Tuning a nanobody against a STAS domain

The target is a STAS domain-containing protein from Planctomycetota, possibly just one domain of the full protein. The binder is a nanobody of 113 residues.

Target sequence: MFTRTKQGAVDVIAGTDPLNVDYVDDAAGVIDDCLSSGPARIVVDMRQIPLLDSAGLELLLSLHDRCVERGGMLHLAGPSPLCRDILEVTGVISHFDVFSDPVDAAGSFAQ

Starting nanobody: QVQLQESGGGLVQPGGSLRLSCAASGTILSYGVNGWYRQAPGKERELVASILGRDLTNYAESVEGRFTISRDNVKNTLYLQMNSLKPEDTAMYYCRDVFTQSWGQGTQVTVSS

In silico complex, binder last:
Amino acid sequence: MFTRTKQGAVDVIAGTDPLNVDYVDDAAGVIDDCLSSGPARIVVDMRQIPLLDSAGLELLLSLHDRCVERGGMLHLAGPSPLCRDILEVTGVISHFDVFSDPVDAAGSFAQ
Amino acid sequence: QVQLQESGGGLVQPGGSLRLSCAASGTILSYGVNGWYRQAPGKERELVASILGRDLTNYAESVEGRFTISRDNVKNTLYLQMNSLKPEDTAMYYCRDVFTQSWGQGTQVTVSS
Repeated sequence: MFTRTKQGAVDVIAGTDPLNVDYVDDAAGVIDDCLSSGPARIVVDMRQIPLLDSAGLELLLSLHDRCVERGGMLHLAGPSPLCRDILEVTGVISHFDVFSDPVDAAGSFAQ
Repeated sequence: QVQLQESGGGLVQPGGSLRLSCAASGTILSYGVNGWYRQAPGKERELVASILGRDLTNYAESVEGRFTISRDNVKNTLYLQMNSLKPEDTAMYYCRDVFTQSWGQGTQVTVSS
């Protein structure tokens, strides 16, 4: 399950399902809706996402690039120790600003 | 229970090659992130190479171009092909399954003339 909420002009996408081959299309659908209807200022709240695989990592990279193309950004917030370890070990973390808390991540767009 | 068992270490001359294997039981390696780490005497354990999925790989700068990580999903086995070995590659080598935070017991690689 992936859900969209607003914090000001920022879309916060949260979920409890893995970002893996089985669920990436669900997450992509929610984020596509964000990109079609608003500014490309997105936070992925990872606090309850239990796992990443290659499909999930590719999704995050692709969506980050799409946000940047539209003059926005995609930030990550609160990855679990396991998901953070995956991001670090794969080298993917270098592509993102990672926040401990989705409120802080959304606030980074303010001003 | 997760068990990871390394093999393939040994004594080799500089410029030589070794292939390390890590057989896994109690977990399916293809579902997660797997890596090879090494620890030389008096040094901290360091990441050597990692693999996620078919081809998302990451290498330490010191081994890039010389080492290749791969995985056989049918055999549930992780490999490290080590070419152009140098004395600086001498270390205990460990495999790791990141998903389960599991480590093998290690296999010694010694590169000496």

The site spans helical residues Ser54, Leu57, Leu82, Asp85, Ile86, Glu88, Val89 and Thr90, along with loop residues Leu51, Leu52, Asp53 and Gly91. Much of it is hydrophobic, with a few acidic side chains. Numbering runs sequentially along each chain, without an antibody scheme.

All structures and binding effects here are computed, not measured. Each candidate carries one mutation in the nanobody and is compared with the parent sequence, meaning the best design so far.

1. L52I changes the nanobody's Leu52, in CDR2, which rests against the target's Ser54, Leu57 and Thr90. Is binding diminished in this variant? Prediction: No, it is enhanced, and L52I enters the parent sequence. Isoleucine keeps those neighbours and adds the target's Asp53, although the nanobody's Val33 loses touch with Thr90. Branching closer to the backbone probably suits the shape of this patch.

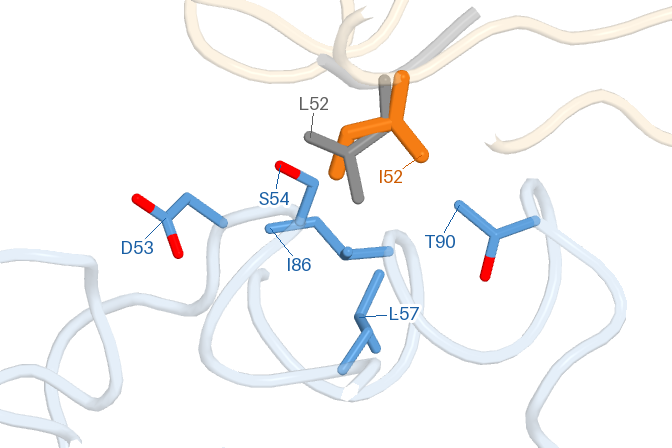
L52I beside target Asp53, Ser54, Leu57 and Thr90, with the old side chain gray, the new one orange and target residues blue. Each close-up shows one of several predicted models, with close polar atoms joined by dashes; the discussion ignores those that don't recur across predictions.

2. N58D alters CDR2's Asn58, which hydrogen-bonds to the backbone of target Val89 and leans on Thr90. Does the nanobody become less sticky toward the target? Prediction: Yes, much less sticky, so the parent sequence stands. No reliable bound arrangement emerges. Aspartate has nearly the same shape but lacks the amide's hydrogen-bond donor, which the target backbone probably needs.

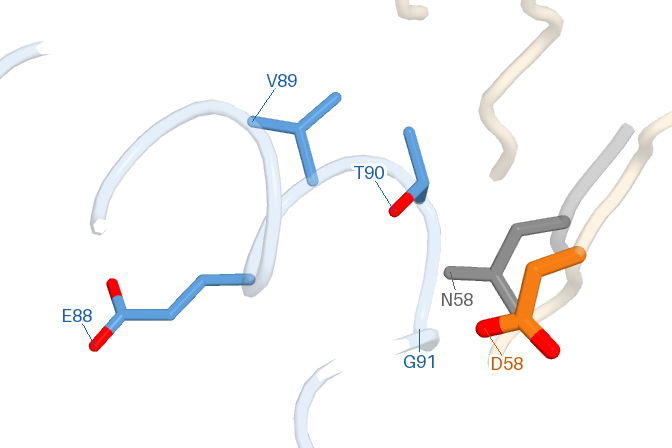
N58D with target Glu88, Val89, Thr90 and Gly91.

3. F99P replaces Phe99 in CDR3, whose ring lies against the target's Leu51 and Ile86. Does it cost us anything in binding? Prediction: Yes, binding weakens, and phenylalanine stays. The complex can no longer be modelled with confidence. Proline is probably too short to cover these hydrophobic residues, and it also constrains the loop.

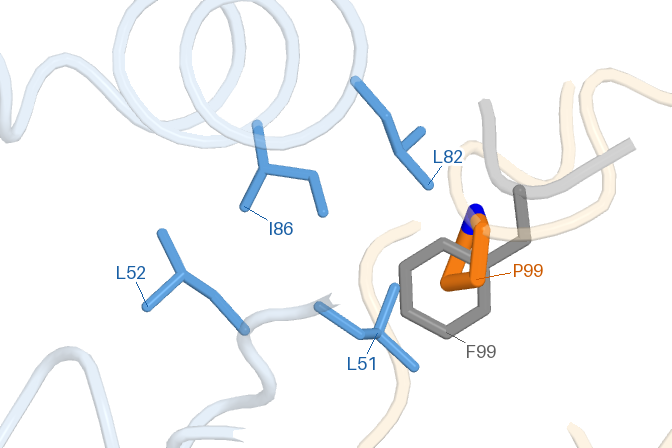
F99P with target Leu51, Leu52, Leu82 and Ile86.

4. V98K puts lysine in place of CDR3's Val98, which touches target Asp85 and Val89. Is binding diminished? Prediction: Yes, sharply, and the mutation is dropped. The variant's position on the target is uncertain. A positive charge near Asp85 might look attractive, but a long, charged side chain may not fit where a compact valine sits.

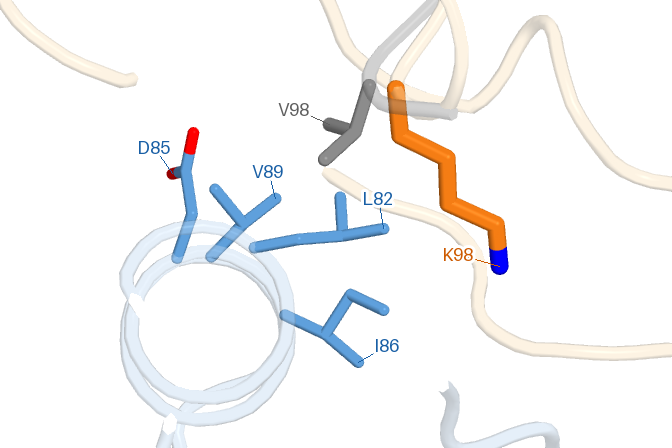
V98K laid onto the earlier design's pose, with target Leu82, Asp85, Ile86 and Val89.

5. R96N swaps out CDR3's Arg96, which forms a salt bridge with the target's Asp85. Is the resulting nanobody less sticky? Prediction: Yes, far less, so arginine stays. No dependable docked structure is found. Asparagine is neutral and much shorter, so it presumably cannot replace the charge pairing.

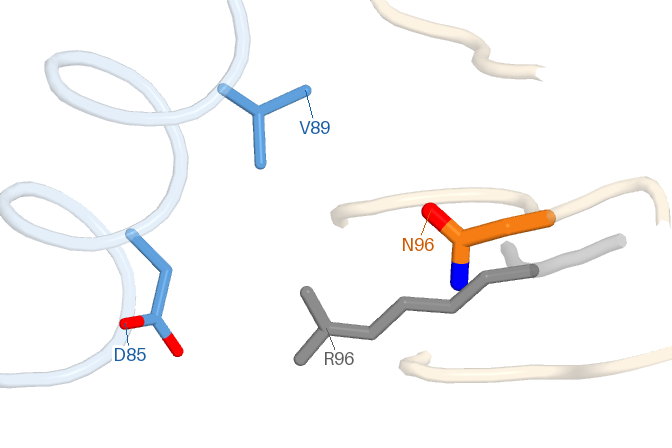
R96N with target Asp85 and Val89.

6. F99Y adds a hydroxyl to the CDR3 ring that contacts target Leu51 and Ile86. Is there a cost in binding? Prediction: No, there is a large gain, and F99Y joins the parent sequence. Tyrosine preserves both contacts and makes a hydrogen bond to the backbone of the target's Leu52. The likely benefit is a polar anchor added without giving up hydrophobic packing.

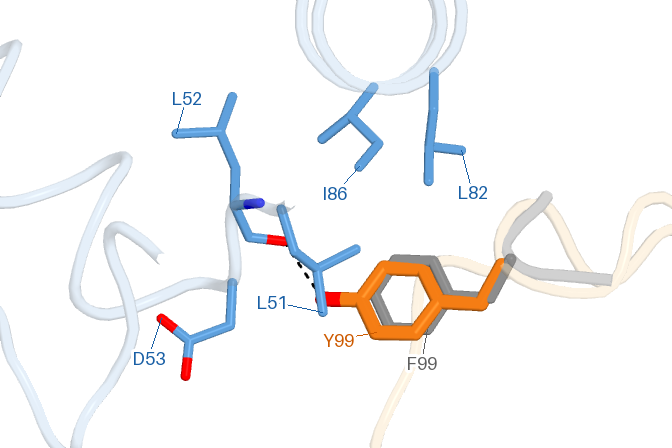
F99Y with target Leu51, Leu52, Asp53, Leu82 and Ile86.

7. L56I reshapes CDR2's Leu56, which sits against the target's Leu57. Is binding diminished in this variant? Prediction: Yes, it is diminished, and leucine is retained. Isoleucine meets the target's Ser54 and Glu58 instead of Leu57. Trading a hydrophobic partner for polar ones is probably a poor exchange for a nonpolar side chain.

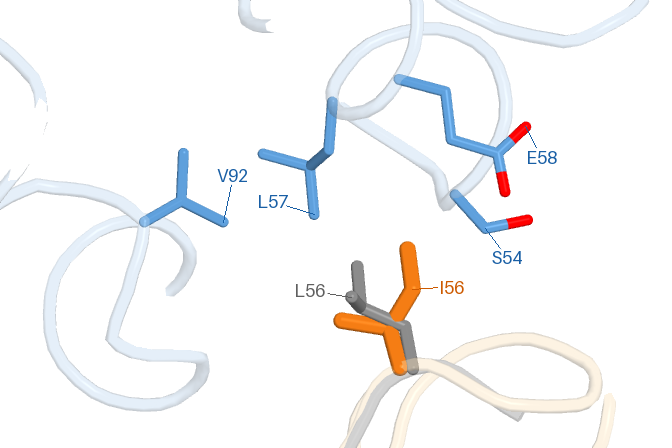
L56I with target Ser54, Leu57, Glu58 and Val92.

8. G32S gives a side chain to CDR1's Gly32, which has no stable contact with the target. Does the nanobody become less sticky? Prediction: No, it becomes stickier, and G32S is carried forward. Serine makes no stable contact either, but the nanobody's Leu56 now also reaches target Ser54 and Glu58. The effect seems indirect, perhaps through a steadier loop, and the contacts alone do not settle it.

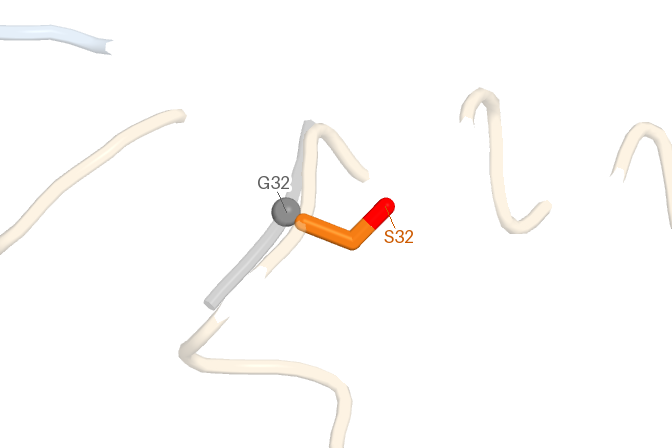
G32S, with no target residue close enough to draw.

9. R96S places serine at the CDR3 position that pairs with target Asp85. Does this cost us any binding? Prediction: Yes, a great deal, and the parent sequence is unchanged. Serine makes no lasting target contact. The nanobody's Gln101 also loses its hydrogen bond to Asp85, and its Leu56 leaves Ser54 and Glu58. Together with R96N, this suggests that arginine's reach and charge help hold the wider interface in place.

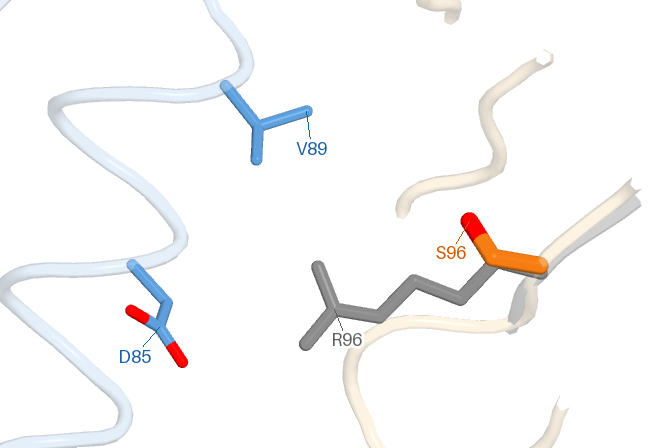
R96S with target Asp85 and Val89.

10. V98W brings tryptophan to CDR3's Val98, which in the current parent sequence touches target Val89. Is binding diminished? Prediction: Yes, greatly, so valine remains. Modelling yields no trustworthy complex. Lysine and tryptophan differ in chemistry but both outsize valine, so limited room is the simplest explanation for both results.

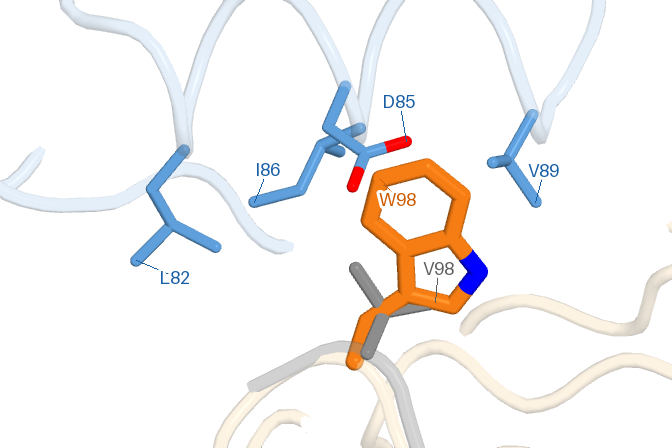
V98W laid onto the earlier design's pose, with target Leu82, Asp85, Ile86 and Val89.

11. Y99F removes the hydroxyl from CDR3's Tyr99, which contacts target Leu51 and Ile86 and hydrogen-bonds to the backbone of target Leu52. Is the nanobody less sticky this way? Prediction: Yes, much less, and tyrosine stays. The ring contacts survive, but the hydrogen bond goes, as do the nanobody's Leu56 contacts with Ser54 and Glu58. This reversal supports the hydroxyl as the source of the earlier gain.

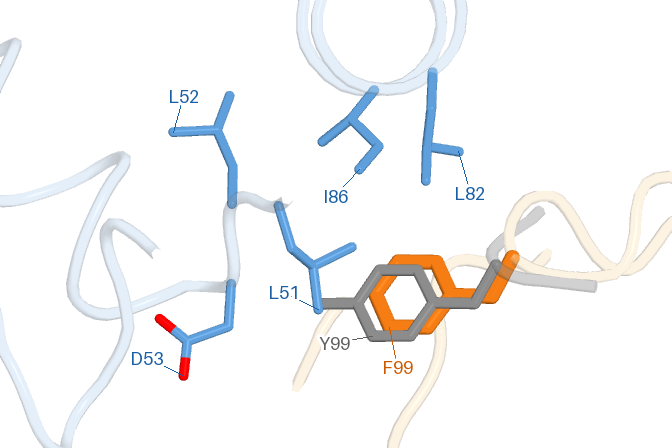
Y99F with target Leu51, Leu52, Asp53, Leu82 and Ile86.

12. N58A trims CDR2's Asn58, the residue bonded to target Val89's backbone and resting on Thr90. Do we pay for it in binding? Prediction: Yes, heavily, so asparagine is kept. Alanine only grazes Val89 and Thr90, and the nanobody's Leu56 loses target Glu58. Neither alanine nor aspartate has a side-chain donor, which points to the amide's hydrogen bond as the important feature.

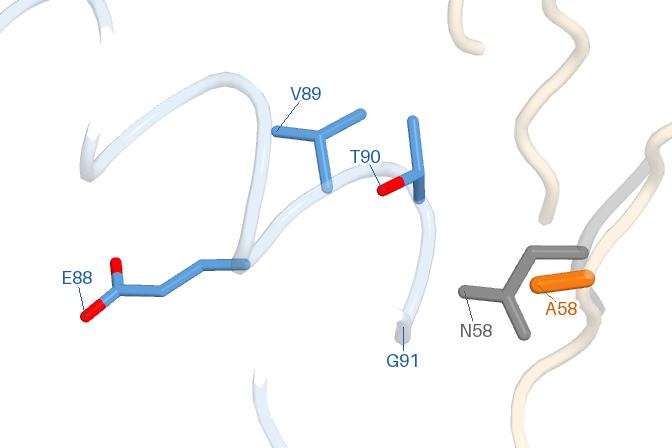
N58A with target Glu88, Val89, Thr90 and Gly91.

13. S50T adds a methyl group to CDR2's Ser50, which touches target Val89 and hydrogen-bonds to its backbone. Is binding diminished in this variant? Prediction: Yes, by a wide margin, and serine stays. Threonine keeps both interactions, but elsewhere the nanobody's Ile52 loses target Thr90, Leu56 loses Glu58, and Val98 loses Val89. The extra methyl may nudge the surfaces out of register even with the hydrogen bond intact.

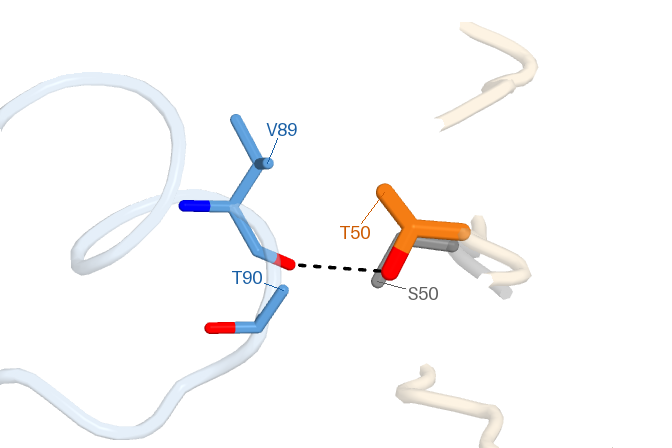
S50T with target Val89 and Thr90.

14. V33L lengthens CDR1's Val33, which now contacts only the target's Ile86. Does the nanobody become less sticky? Prediction: No, it becomes stickier, and V33L enters the parent sequence. Leucine spans target Ile86, Val89 and Thr90, probably filling space that valine leaves open. That seems to outweigh the nanobody's Ile52 losing Thr90 and its Leu56 losing Ser54 and Glu58, so those contacts appear dispensable.

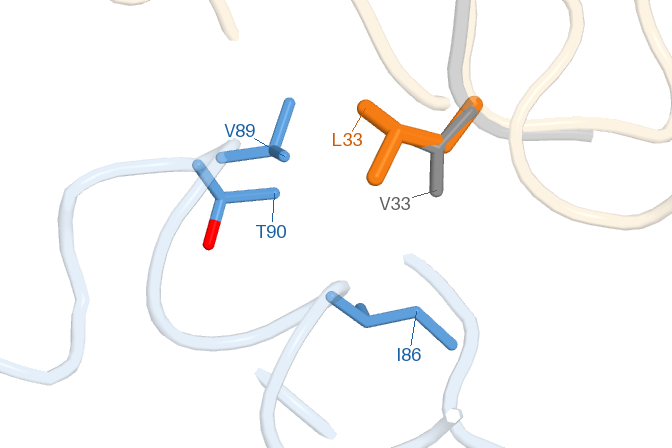
V33L with target Ile86, Val89 and Thr90.

15. D55N neutralizes CDR2's Asp55, which has no consistent contact with the target. Does it cost us anything in binding? Prediction: No, binding holds about level, and the parent sequence stays as it is. Asparagine does not engage the target either, which probably explains why the charge matters so little.

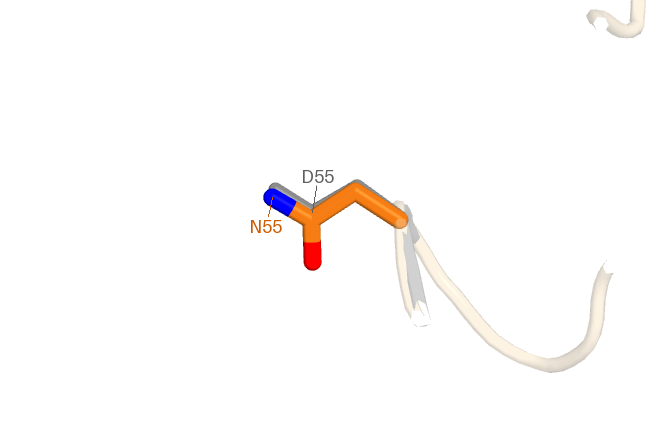
D55N, with no target residue close enough to draw.

16. I52L restores the original leucine in CDR2, where Ile52 now lies against target Asp53, Ser54 and Leu57. Is binding diminished? Prediction: Yes, it is diminished, so isoleucine remains. Leucine keeps Asp53 and Ser54 but loses Leu57. The contacts differ from those in the first candidate, yet both comparisons favor isoleucine, suggesting that shape matters between side chains of equal size.

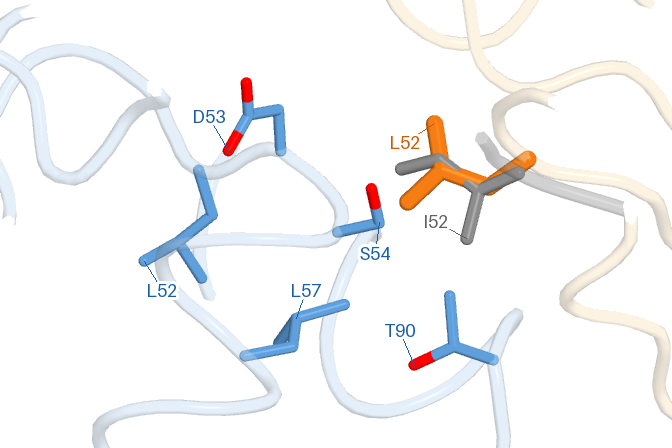
I52L with target Leu52, Asp53, Ser54, Leu57 and Thr90.

17. Y99P puts proline in place of CDR3's Tyr99, which covers target Leu51 and Ile86 and bonds to the target's Leu52 backbone. Is this nanobody less sticky? Prediction: Yes, far less, and the mutation is discarded. Proline merely brushes target Leu82. The nanobody's Ile52 regains Thr90 and its Val98 contacts Val89, but these apparently cannot make up for the missing aromatic ring and hydroxyl.

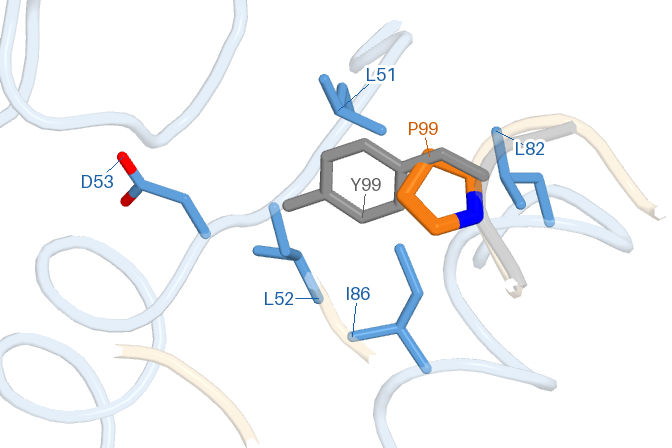
Y99P with target Leu51, Leu52, Asp53, Leu82 and Ile86.

18. R54E reverses the charge of the nanobody's Arg54, a CDR2 residue with no persistent target contact. Is any binding lost? Prediction: No, binding is roughly unchanged, and the parent sequence keeps arginine. Glutamate also stays clear of the target. Like its neighbour at 55, this position seems to lie outside the working interface.

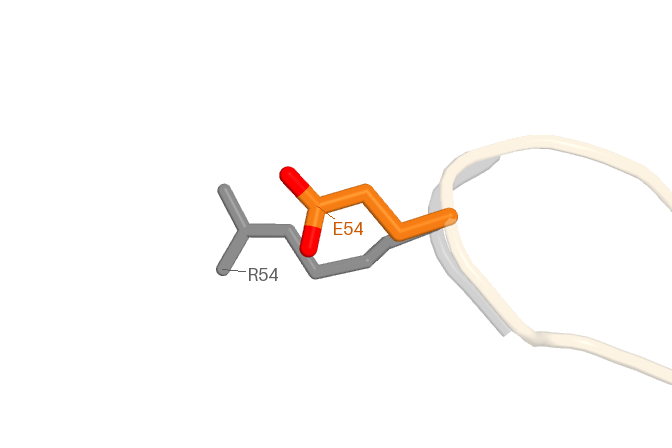
R54E, with no target residue close enough to draw.

19. L33F enlarges CDR1's Leu33, which nestles against target Ile86, Val89 and Thr90. Is binding diminished in this variant? Prediction: Yes, severely, and leucine stays. No convincing bound structure results. With leucine favored over both valine and phenylalanine, the space probably takes a medium aliphatic side chain but not a broad, rigid ring.

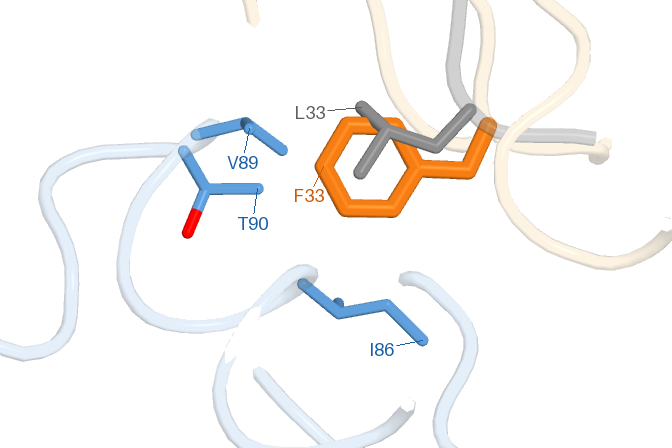
L33F with target Ile86, Val89 and Thr90.

The best design overall comes from candidate 14 and carries G32S+V33L+L52I+F99Y. It is predicted to bind far better than the starting nanobody, and its interface is modelled with confidence.

Final nanobody: QVQLQESGGGLVQPGGSLRLSCAASGTILSYSLNGWYRQAPGKERELVASIIGRDLTNYAESVEGRFTISRDNVKNTLYLQMNSLKPEDTAMYYCRDVYTQSWGQGTQVTVSS

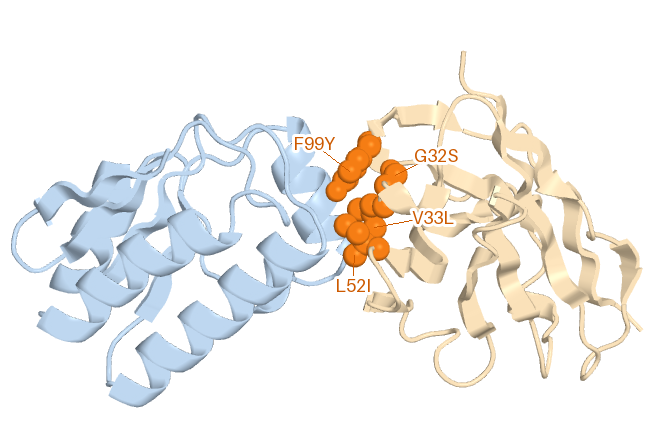
The whole final complex, with the target pale blue, the nanobody pale orange and side chains that differ from the start shown as orange spheres.

So what does this target want from a binder? The predictions favor precisely placed polar anchors around a snug hydrophobic patch. The target's Asp85 pairs with arginine at nanobody position 96, supported by a hydrogen bond from Gln101. The backbone of target Val89 takes hydrogen bonds from a small serine at 50 and an asparagine at 58. Tyrosine at 99 does double duty, covering target Leu51 and Ile86 while bonding to the backbone of target Leu52.

For packing, the predictions favor leucine at 33 against target Ile86, Val89 and Thr90, and isoleucine at 52 and leucine at 56 against target Leu57. The framework's Leu47, never varied here, also contacts Val89. Serine is preferred to glycine at 32, apparently for an indirect reason, while the charge changes tried at 54 and 55 make little predicted difference.

The changes to avoid, by these predictions, are shortening and neutralizing Arg96, removing the amide at 58, and taking the hydroxyl or the aromatic ring from 99. Extra bulk is also disfavored where room seems tight: threonine at 50, phenylalanine at 33, and lysine or tryptophan at 98, where a compact valine is preferred even though it makes no steady target contact in the final model.